# SpoIIAA-like protein from Comamonas: antibody variants at the 86–122 site

Target, SpoIIAA-like protein: MTCDLQRWPLVRSVYDQAMDLQHYSSQLDNWALWLARKEPFALLRIYRSAAALQHPEGSAPLAKAWLQNTVPRLKGAVMAMATVVPASEYETLKQFPAGKLLGINAELFVEEAEAMDWLTAQMAAYAAQH
Starting antibody, heavy and light variable domains: VH: QVQLTESGPGLVAPSQSLSITCTVSGFSLTDYNVHWVRQPPGKGLEWLVVIFSDGYTKYNSALKSRLSISKDNSKSQVFLKMNSLQTDDTAMYYCARLGASGYWGQGTTLTVSS VL: DIELTQSPATLSVTPGDSVSLSCRASQSVNNRLHWYQQKSHESPRLLIKYASTLMSGIPSRFSGSGSGTDFTLSINSVETEDFGMYFCQQNYDLKATFGGGTKLEIK

The two are predicted to dock like this:
Amino acid sequence: MTCDLQRWPLVRSVYDQAMDLQHYSSQLDNWALWLARKEPFALLRIYRSAAALQHPEGSAPLAKAWLQNTVPRLKGAVMAMATVVPASEYETLKQFPAGKLLGINAELFVEEAEAMDWLTAQMAAYAAQH
Amino acid sequence: QVQLTESGPGLVAPSQSLSITCTVSGFSLTDYNVHWVRQPPGKGLEWLVVIFSDGYTKYNSALKSRLSISKDNSKSQVFLKMNSLQTDDTAMYYCARLGASGYWGQGTTLTVSS
Amino acid sequence: DIELTQSPATLSVTPGDSVSLSCRASQSVNNRLHWYQQKSHESPRLLIKYASTLMSGIPSRFSGSGSGTDFTLSINSVETEDFGMYFCQQNYDLKATFGGGTKLEIK
């Protein structure tokens, strides 16, 4: 797992392998760091394997607590979120759209270049409205 | 310098099989998906199949029983096979990087004629 | 499978006219709808991605709008180089479904 903030307000996160519970918790904590900047940001999340999408045993209570604490803070903070997944996982994940769950502008992709193009357009549209 | 180049047999008899190769340069097949699209003379574009960077595939449902796609990442080649050709399979055949990129080969013509 | 229906099939205009081309999807494709131009004996050329984002190098007289199931390509003041075929294409289901096309021709 790597997280790149050098192109802020673009946050780029890459997930190569399955996470244990500790790494999963740290990933959730990164959202607090991004939100603490008090500046709208865009998020590009890249999952390079089906294993990287797996939730570790014991993660459900952490995810529930994170949603309760974090979702109310996302409005006006997240310009857009693009998520890149293996093509084999796309149809399953599309049925559970993260944007609806989080109340944010989000889309699912199977190609990083397409996700980045979409995200760039969403950031430009956001800037034009604000 | 993204390039895609199709090569195929040109003329094939009915009931036989088509094999077309797409050779790509300027990008890796492990990073990008490649589609096949055909266009009969004077008609619209018909999508056939995609092979994704991870090797997953999706097919046009109407043609799925006659199509197969594969690739060799190290040779930068994508292979299309179509069985049981008929005269209405006569078309220009393109390989392309679609979606937001829009890179197309120049196409290769297939004529199915006795 | 998702179907795209383009209308009209043919649009005959004089240079300088403004036109709108319609694309309707059989189910929502969100904004995963793209527009291509194809001139005789050429490969298709991407004009607009994600319903409304103009590709680099495409004249600003082209614009796109819509989301979900109803999409429009607009050409403000058609020029002679604009005549040809126009196709919409969606990739929401990871297939590259094309509409039947609209032919833009000189009156």

Residues were numbered sequentially along each chain shown. The site on the target ran from P86 to Q122. Helical residues A87, S88, Y90, E91 and K94 lay on one side, and A113, E114, D117, W118, A121 and Q122 on another. Between them came the strand residues A106, E107, L108 and F109 and the loop residues V110 and E111. The surface was therefore rich in acids, with nonpolar and aromatic patches among them.

In the starting model, the heavy chain covered A87, V110 and E111 with its first two CDRs, and its K58 formed a salt bridge with E91. The light chain reached E107, E114, D117 and W118, chiefly through N30, R32, K49 and Y50, while its third CDR lay along Y90 and K94. Nothing here was measured: a computational model predicted the interfaces and scored them, and every change in binding below comes from those scores. Each variant was compared with the reference, the best design up to that point.

**Variants**

Variant 1. This variant carried one light-chain replacement, N30→Y, in CDR-L1. It was predicted to impair binding severely, so the reference stayed as it was. Light-chain N30 had hydrogen-bonded to target E107. With tyrosine there, the model gave no reliable placement, so the new contacts are unknown. One possible reason is size: the bulkier aromatic ring may not have fitted where the small amide did.

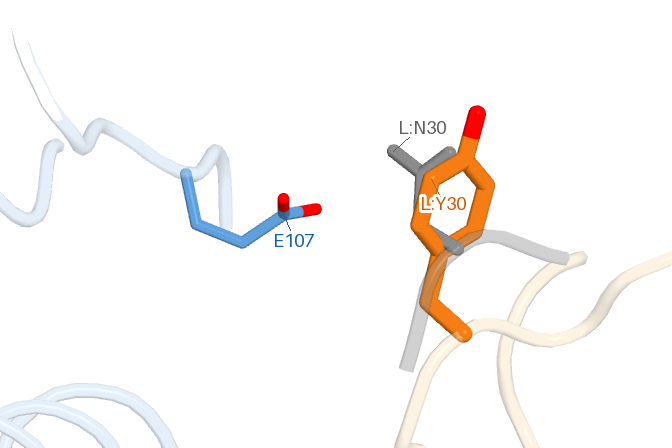
Light-chain N30→Y beside target E107, with the old side chain in gray, the new one in orange and the target in blue. Throughout, dashed lines are the polar contacts of just the one model drawn; the description keeps to bonds found in a majority of the models.

Variant 2. The light-chain replacement N91→Y, in CDR-L3, ranked worse than the reference in the predictions and was not kept. Light-chain N91 had made a hydrogen bond to target E114; Y91 still lay against E114, but without that bond. The likely cost was the exchange of a polar contact with an acid for mere packing against it.

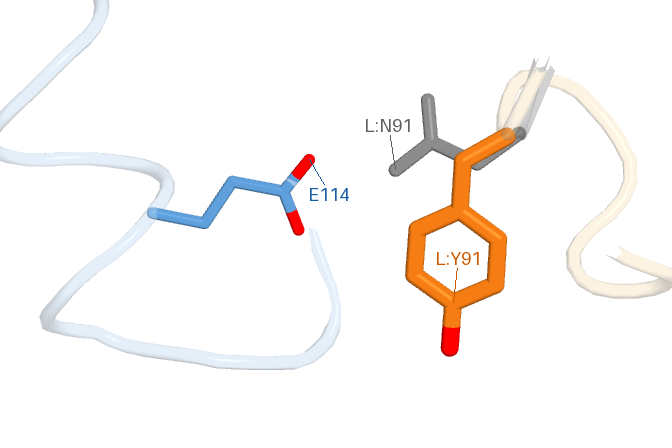
Light-chain N91→Y beside target E114.

Variant 3. Two light-chain replacements in CDR-L3 were made together, Y92→G and L94→G. The pair was predicted to impair binding, and the reference was unchanged. Y92 had packed against target K94 and L94 against Y90 and V110; the glycines gave up nearly all of this, though the backbone of residue 92 kept its hydrogen bond to Y90. New light-chain contacts from N30 to E107 and from N31 to W118 did not make up the difference. Lost side-chain packing probably explains the result, but the pair cannot show which position mattered more.

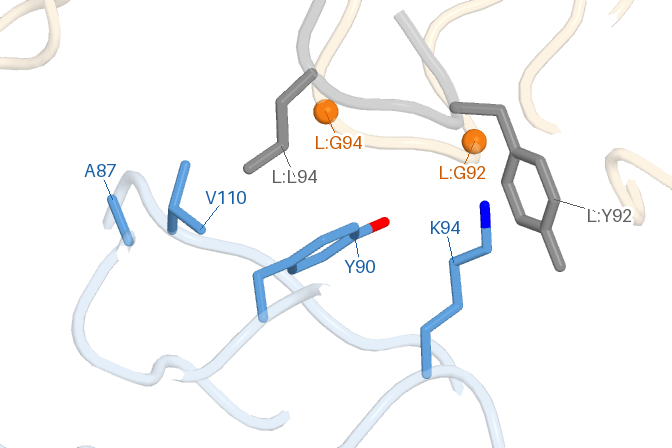
Light-chain Y92→G and L94→G near target A87, Y90, K94 and V110.

Variant 4. Here two light-chain replacements in CDR-L1 were combined, N30→R and R32→M. Together they ranked worse in the predictions, and neither was carried forward. R30 gained a salt bridge with target E107. M32, however, kept only packing on E107 and F109, where R32 had bridged both E107 and E114 and hydrogen-bonded to the backbone of L108. The new charge seems not to have replaced what the old one did, although the two effects were never separated.

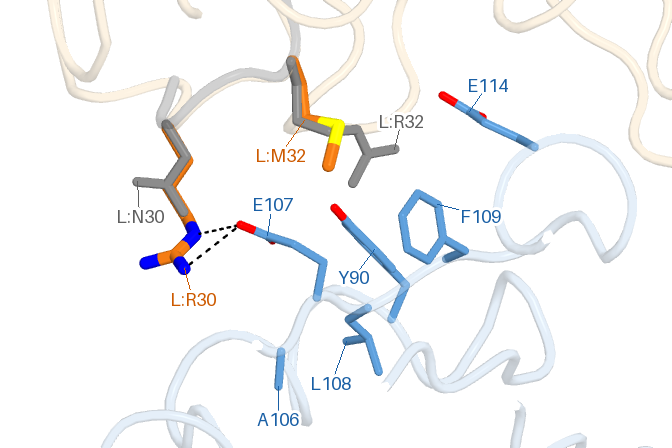
Light-chain N30→R and R32→M near target Y90, A106, E107, L108, F109 and E114.

Variant 5. The heavy-chain replacement N33→S, in CDR-H1, was predicted to improve binding, and S33 became part of the reference. Heavy-chain N33 had made only slight contact with target V110 and E111. S33 hydrogen-bonded to E111 through both its backbone and its side chain, while neighboring Y32 lost its packing on E111. A small polar residue probably suited this spot beside an acid.

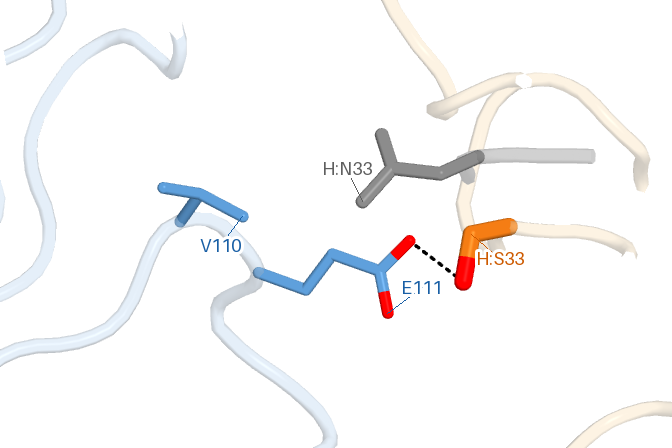
Heavy-chain N33→S beside target V110 and E111.

Variant 6. With the heavy-chain replacement Y56→M, in CDR-H2, predicted binding was about the same, and Y56 was retained. Both side chains packed on target A87 and S88. That shared contact fits the result: the position seems to need a sizeable side chain that can pack, but not specifically an aromatic one.

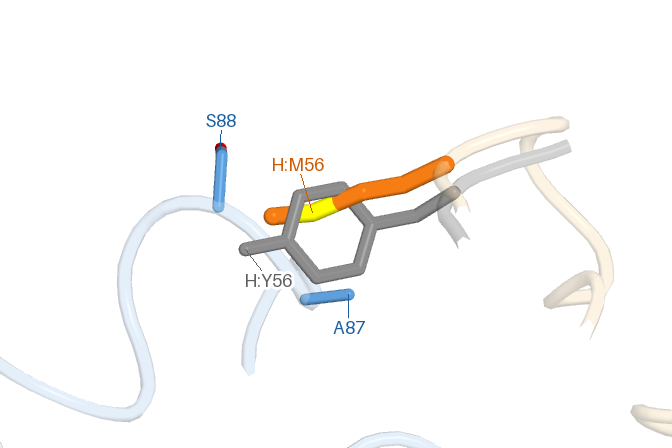
Heavy-chain Y56→M over target A87 and S88.

Variant 7. Two heavy-chain replacements were paired, S33→H in CDR-H1 and K58→N in CDR-H2. Predicted binding fell sharply, and the reference kept S33 and K58. H33 packed on target V110 and hydrogen-bonded to its backbone, but the bonds from S33 to E111 were gone. N58 had no steady contact, whereas K58 had formed a salt bridge with E91. Either loss could have contributed, and this variant does not divide the blame.

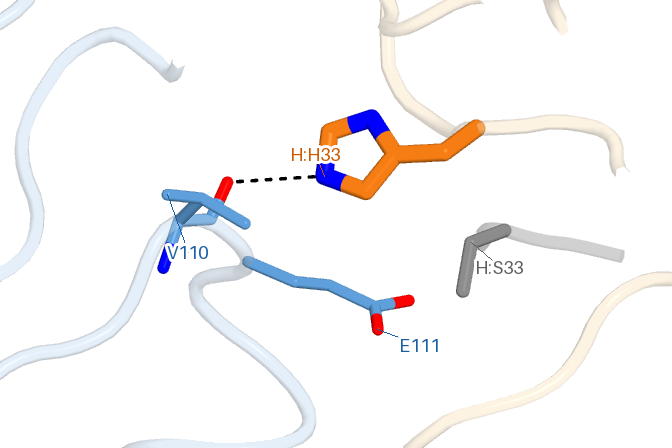
Heavy-chain S33→H, one of this variant's two replacements, beside target V110 and E111.

Variant 8. The light-chain replacement D93→S, in CDR-L3, ranked better in the predictions and was carried forward. Residue 93 itself made only slight contact before and after, near target E91 and K94. Its neighbor L94 gained packing on E91 and a backbone hydrogen bond to it, while heavy-chain K58 lost its salt bridge with the same residue. Removing a negative charge close to acidic E91 may have eased repulsion there.

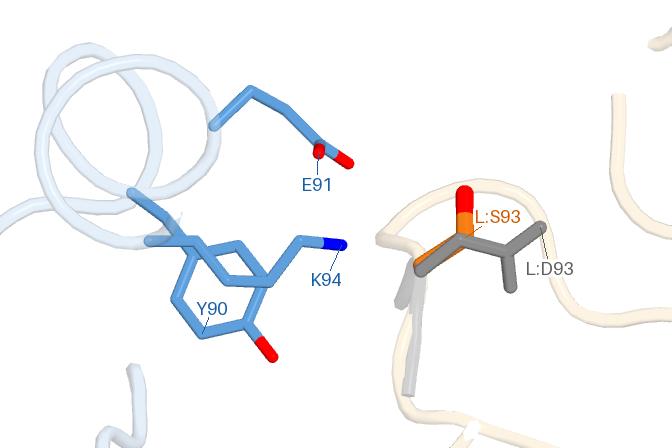
Light-chain D93→S near target Y90, E91 and K94.

Variant 9. The heavy-chain replacement D31→K, in CDR-H1, left predicted binding about level with the reference, which kept D31. Both side chains only grazed target E111. Even a reversal of charge made little difference, presumably because the residue was barely involved in the interface.

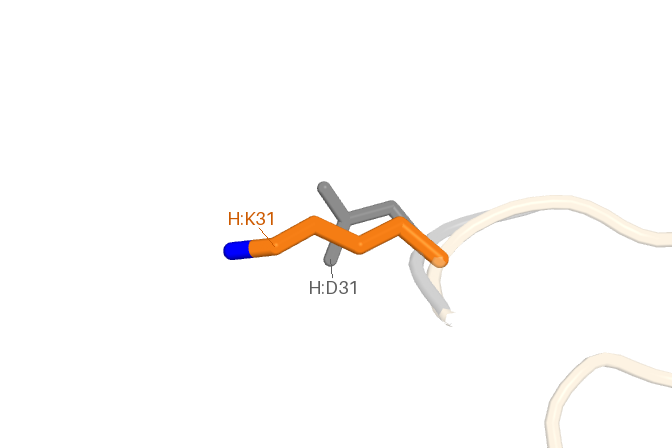
Heavy-chain D31→K, with no target residue close enough to be drawn.

Variant 10. One replacement was made in each chain: F52→V in heavy-chain CDR-H2 and Y92→K in light-chain CDR-L3. The pair was predicted to improve binding, and both entered the reference. V52 packed on target A87 and V110, just as F52 had. K92 gave up its contacts with K94, kept the backbone hydrogen bond to Y90 and gained a salt bridge with E107. Nearby, heavy-chain S53 packed on E111 and D54 hydrogen-bonded to the backbone of A87. The new pairing of opposite charges is a plausible contributor, but the gain belongs to the pair.

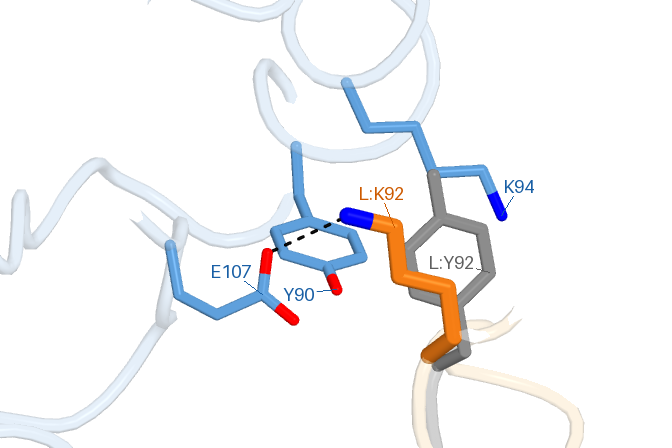
Light-chain Y92→K, one of this variant's two replacements, near target Y90, K94 and E107.

Variant 11. The light-chain replacement Y50→K, in CDR-L2, was predicted to impair binding, so Y50 remained. In the reference, Y50 packed on target D117, W118 and A121 and hydrogen-bonded to D117 and to the backbone of W118. K50 offered only a salt bridge with D117. The added charge apparently could not compensate for the lost aromatic packing.

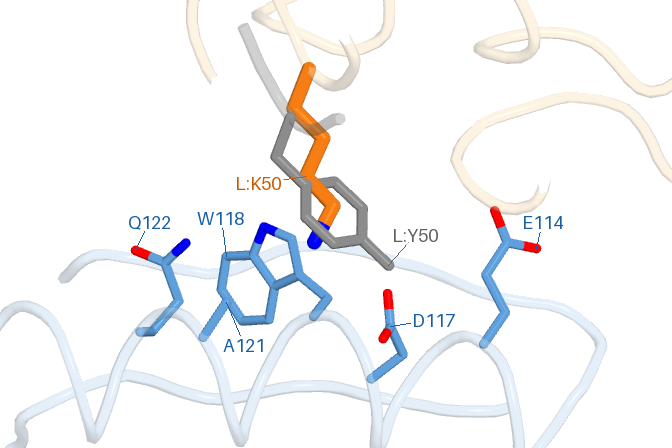
Light-chain Y50→K near target E114, D117, W118, A121 and Q122.

Variant 12. Heavy-chain S33→H was combined with light-chain Y50→R. This pair ranked far worse in the predictions, and the reference stood. R50 formed a salt bridge with target D117 and still packed on W118, but lost the contact with A121. H33 kept the hydrogen bonds to E111 and added packing, yet neighboring heavy-chain S53 lost all its contacts with that residue. The bulk of histidine may have crowded S53 out, though the share of each replacement is unknown.

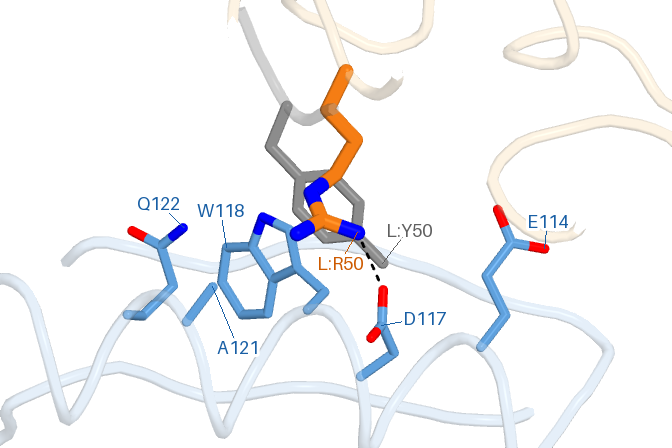
Light-chain Y50→R, one of this variant's two replacements, near target E114, D117, W118, A121 and Q122.

Variant 13. The heavy-chain replacement G99→S, in CDR-H3, gave predicted binding about equal to the reference, and G99 stayed. S99 packed on target E114, where glycine had no steady contact. Meanwhile, light-chain Y50 lost its hydrogen bond to the backbone of W118. The small gain and the small loss may have offset each other.

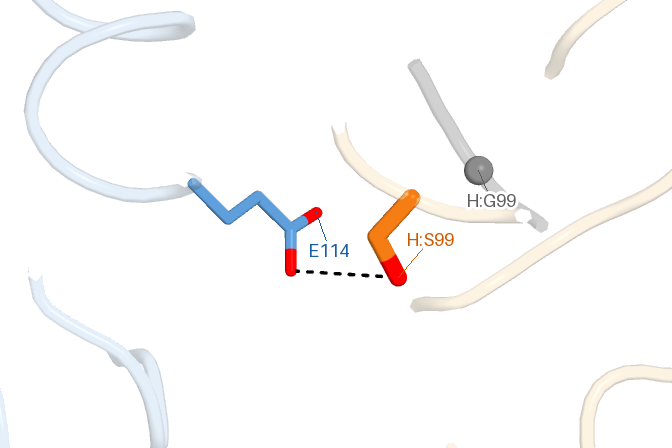
Heavy-chain G99→S beside target E114.

Variant 14. The heavy-chain replacement A100→P, also in CDR-H3, made little difference to predicted binding, and A100 was kept. Alanine had only brushed target E114 and D117; proline packed on E114. Both are small and nonpolar, so the extra contact probably added little beside an acid.

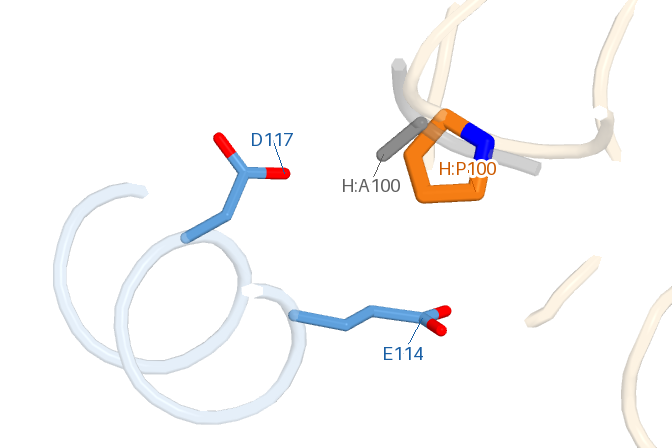
Heavy-chain A100→P near target E114 and D117.

**Final design**

The best design was the reference left by variant 10. It carried heavy-chain N33→S and F52→V and light-chain Y92→K and D93→S, and was predicted to bind far better than the starting antibody, with a confidently modelled interface. Whether it binds in reality is unknown.

Final antibody, heavy and light variable domains: VH: QVQLTESGPGLVAPSQSLSITCTVSGFSLTDYSVHWVRQPPGKGLEWLVVIVSDGYTKYNSALKSRLSISKDNSKSQVFLKMNSLQTDDTAMYYCARLGASGYWGQGTTLTVSS VL: DIELTQSPATLSVTPGDSVSLSCRASQSVNNRLHWYQQKSHESPRLLIKYASTLMSGIPSRFSGSGSGTDFTLSINSVETEDFGMYFCQQNKSLKATFGGGTKLEIK

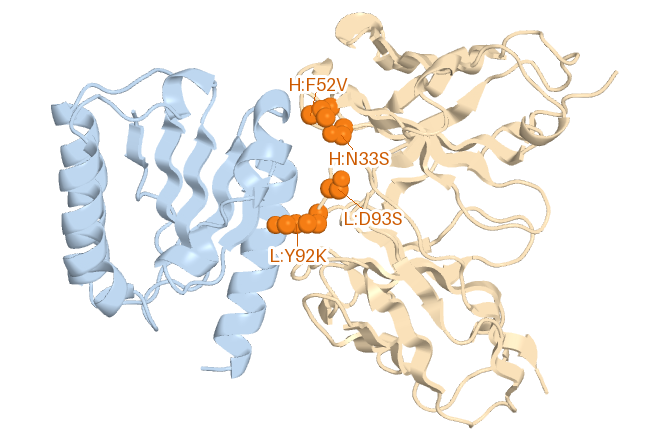
The whole final complex, with the target in pale blue, the antibody in pale orange and the side chains that differ from the start as orange spheres.

**What this target wants from a binder**

The predictions favored polar or positively charged side chains facing the acids, set among residues that pack on the nonpolar patches. In the light chain, N30 and N91 suited E107 and E114, and tyrosine was disfavored at both. R32 bridged the same two acids; its only replacement, methionine, lost those bridges in a pair that ranked worse. Y50 was favored for its packing around W118 together with its hydrogen bonds. Lysine there was worse despite its salt bridge, and arginine was tested only alongside heavy-chain S33→H.

At light-chain 92, lysine could pair with E107, but its benefit was never separated from that of heavy-chain V52. At 93, a small neutral serine was preferred to aspartate near E91. Stripping both 92 and 94 to glycine was unfavorable, which supports keeping side chains in that loop.

In the heavy chain, serine at 33 was preferred to asparagine beside E111, while histidine appeared only in pairs that ranked far worse. Position 52 packed on A87 and V110 as either phenylalanine or valine, and position 56 tolerated tyrosine or methionine. Positions 31, 99 and 100 were permissive to the replacements tried. The main things to avoid were bulk in place of small polar contacts, negative charge near E91, and giving up good packing for a single new salt bridge.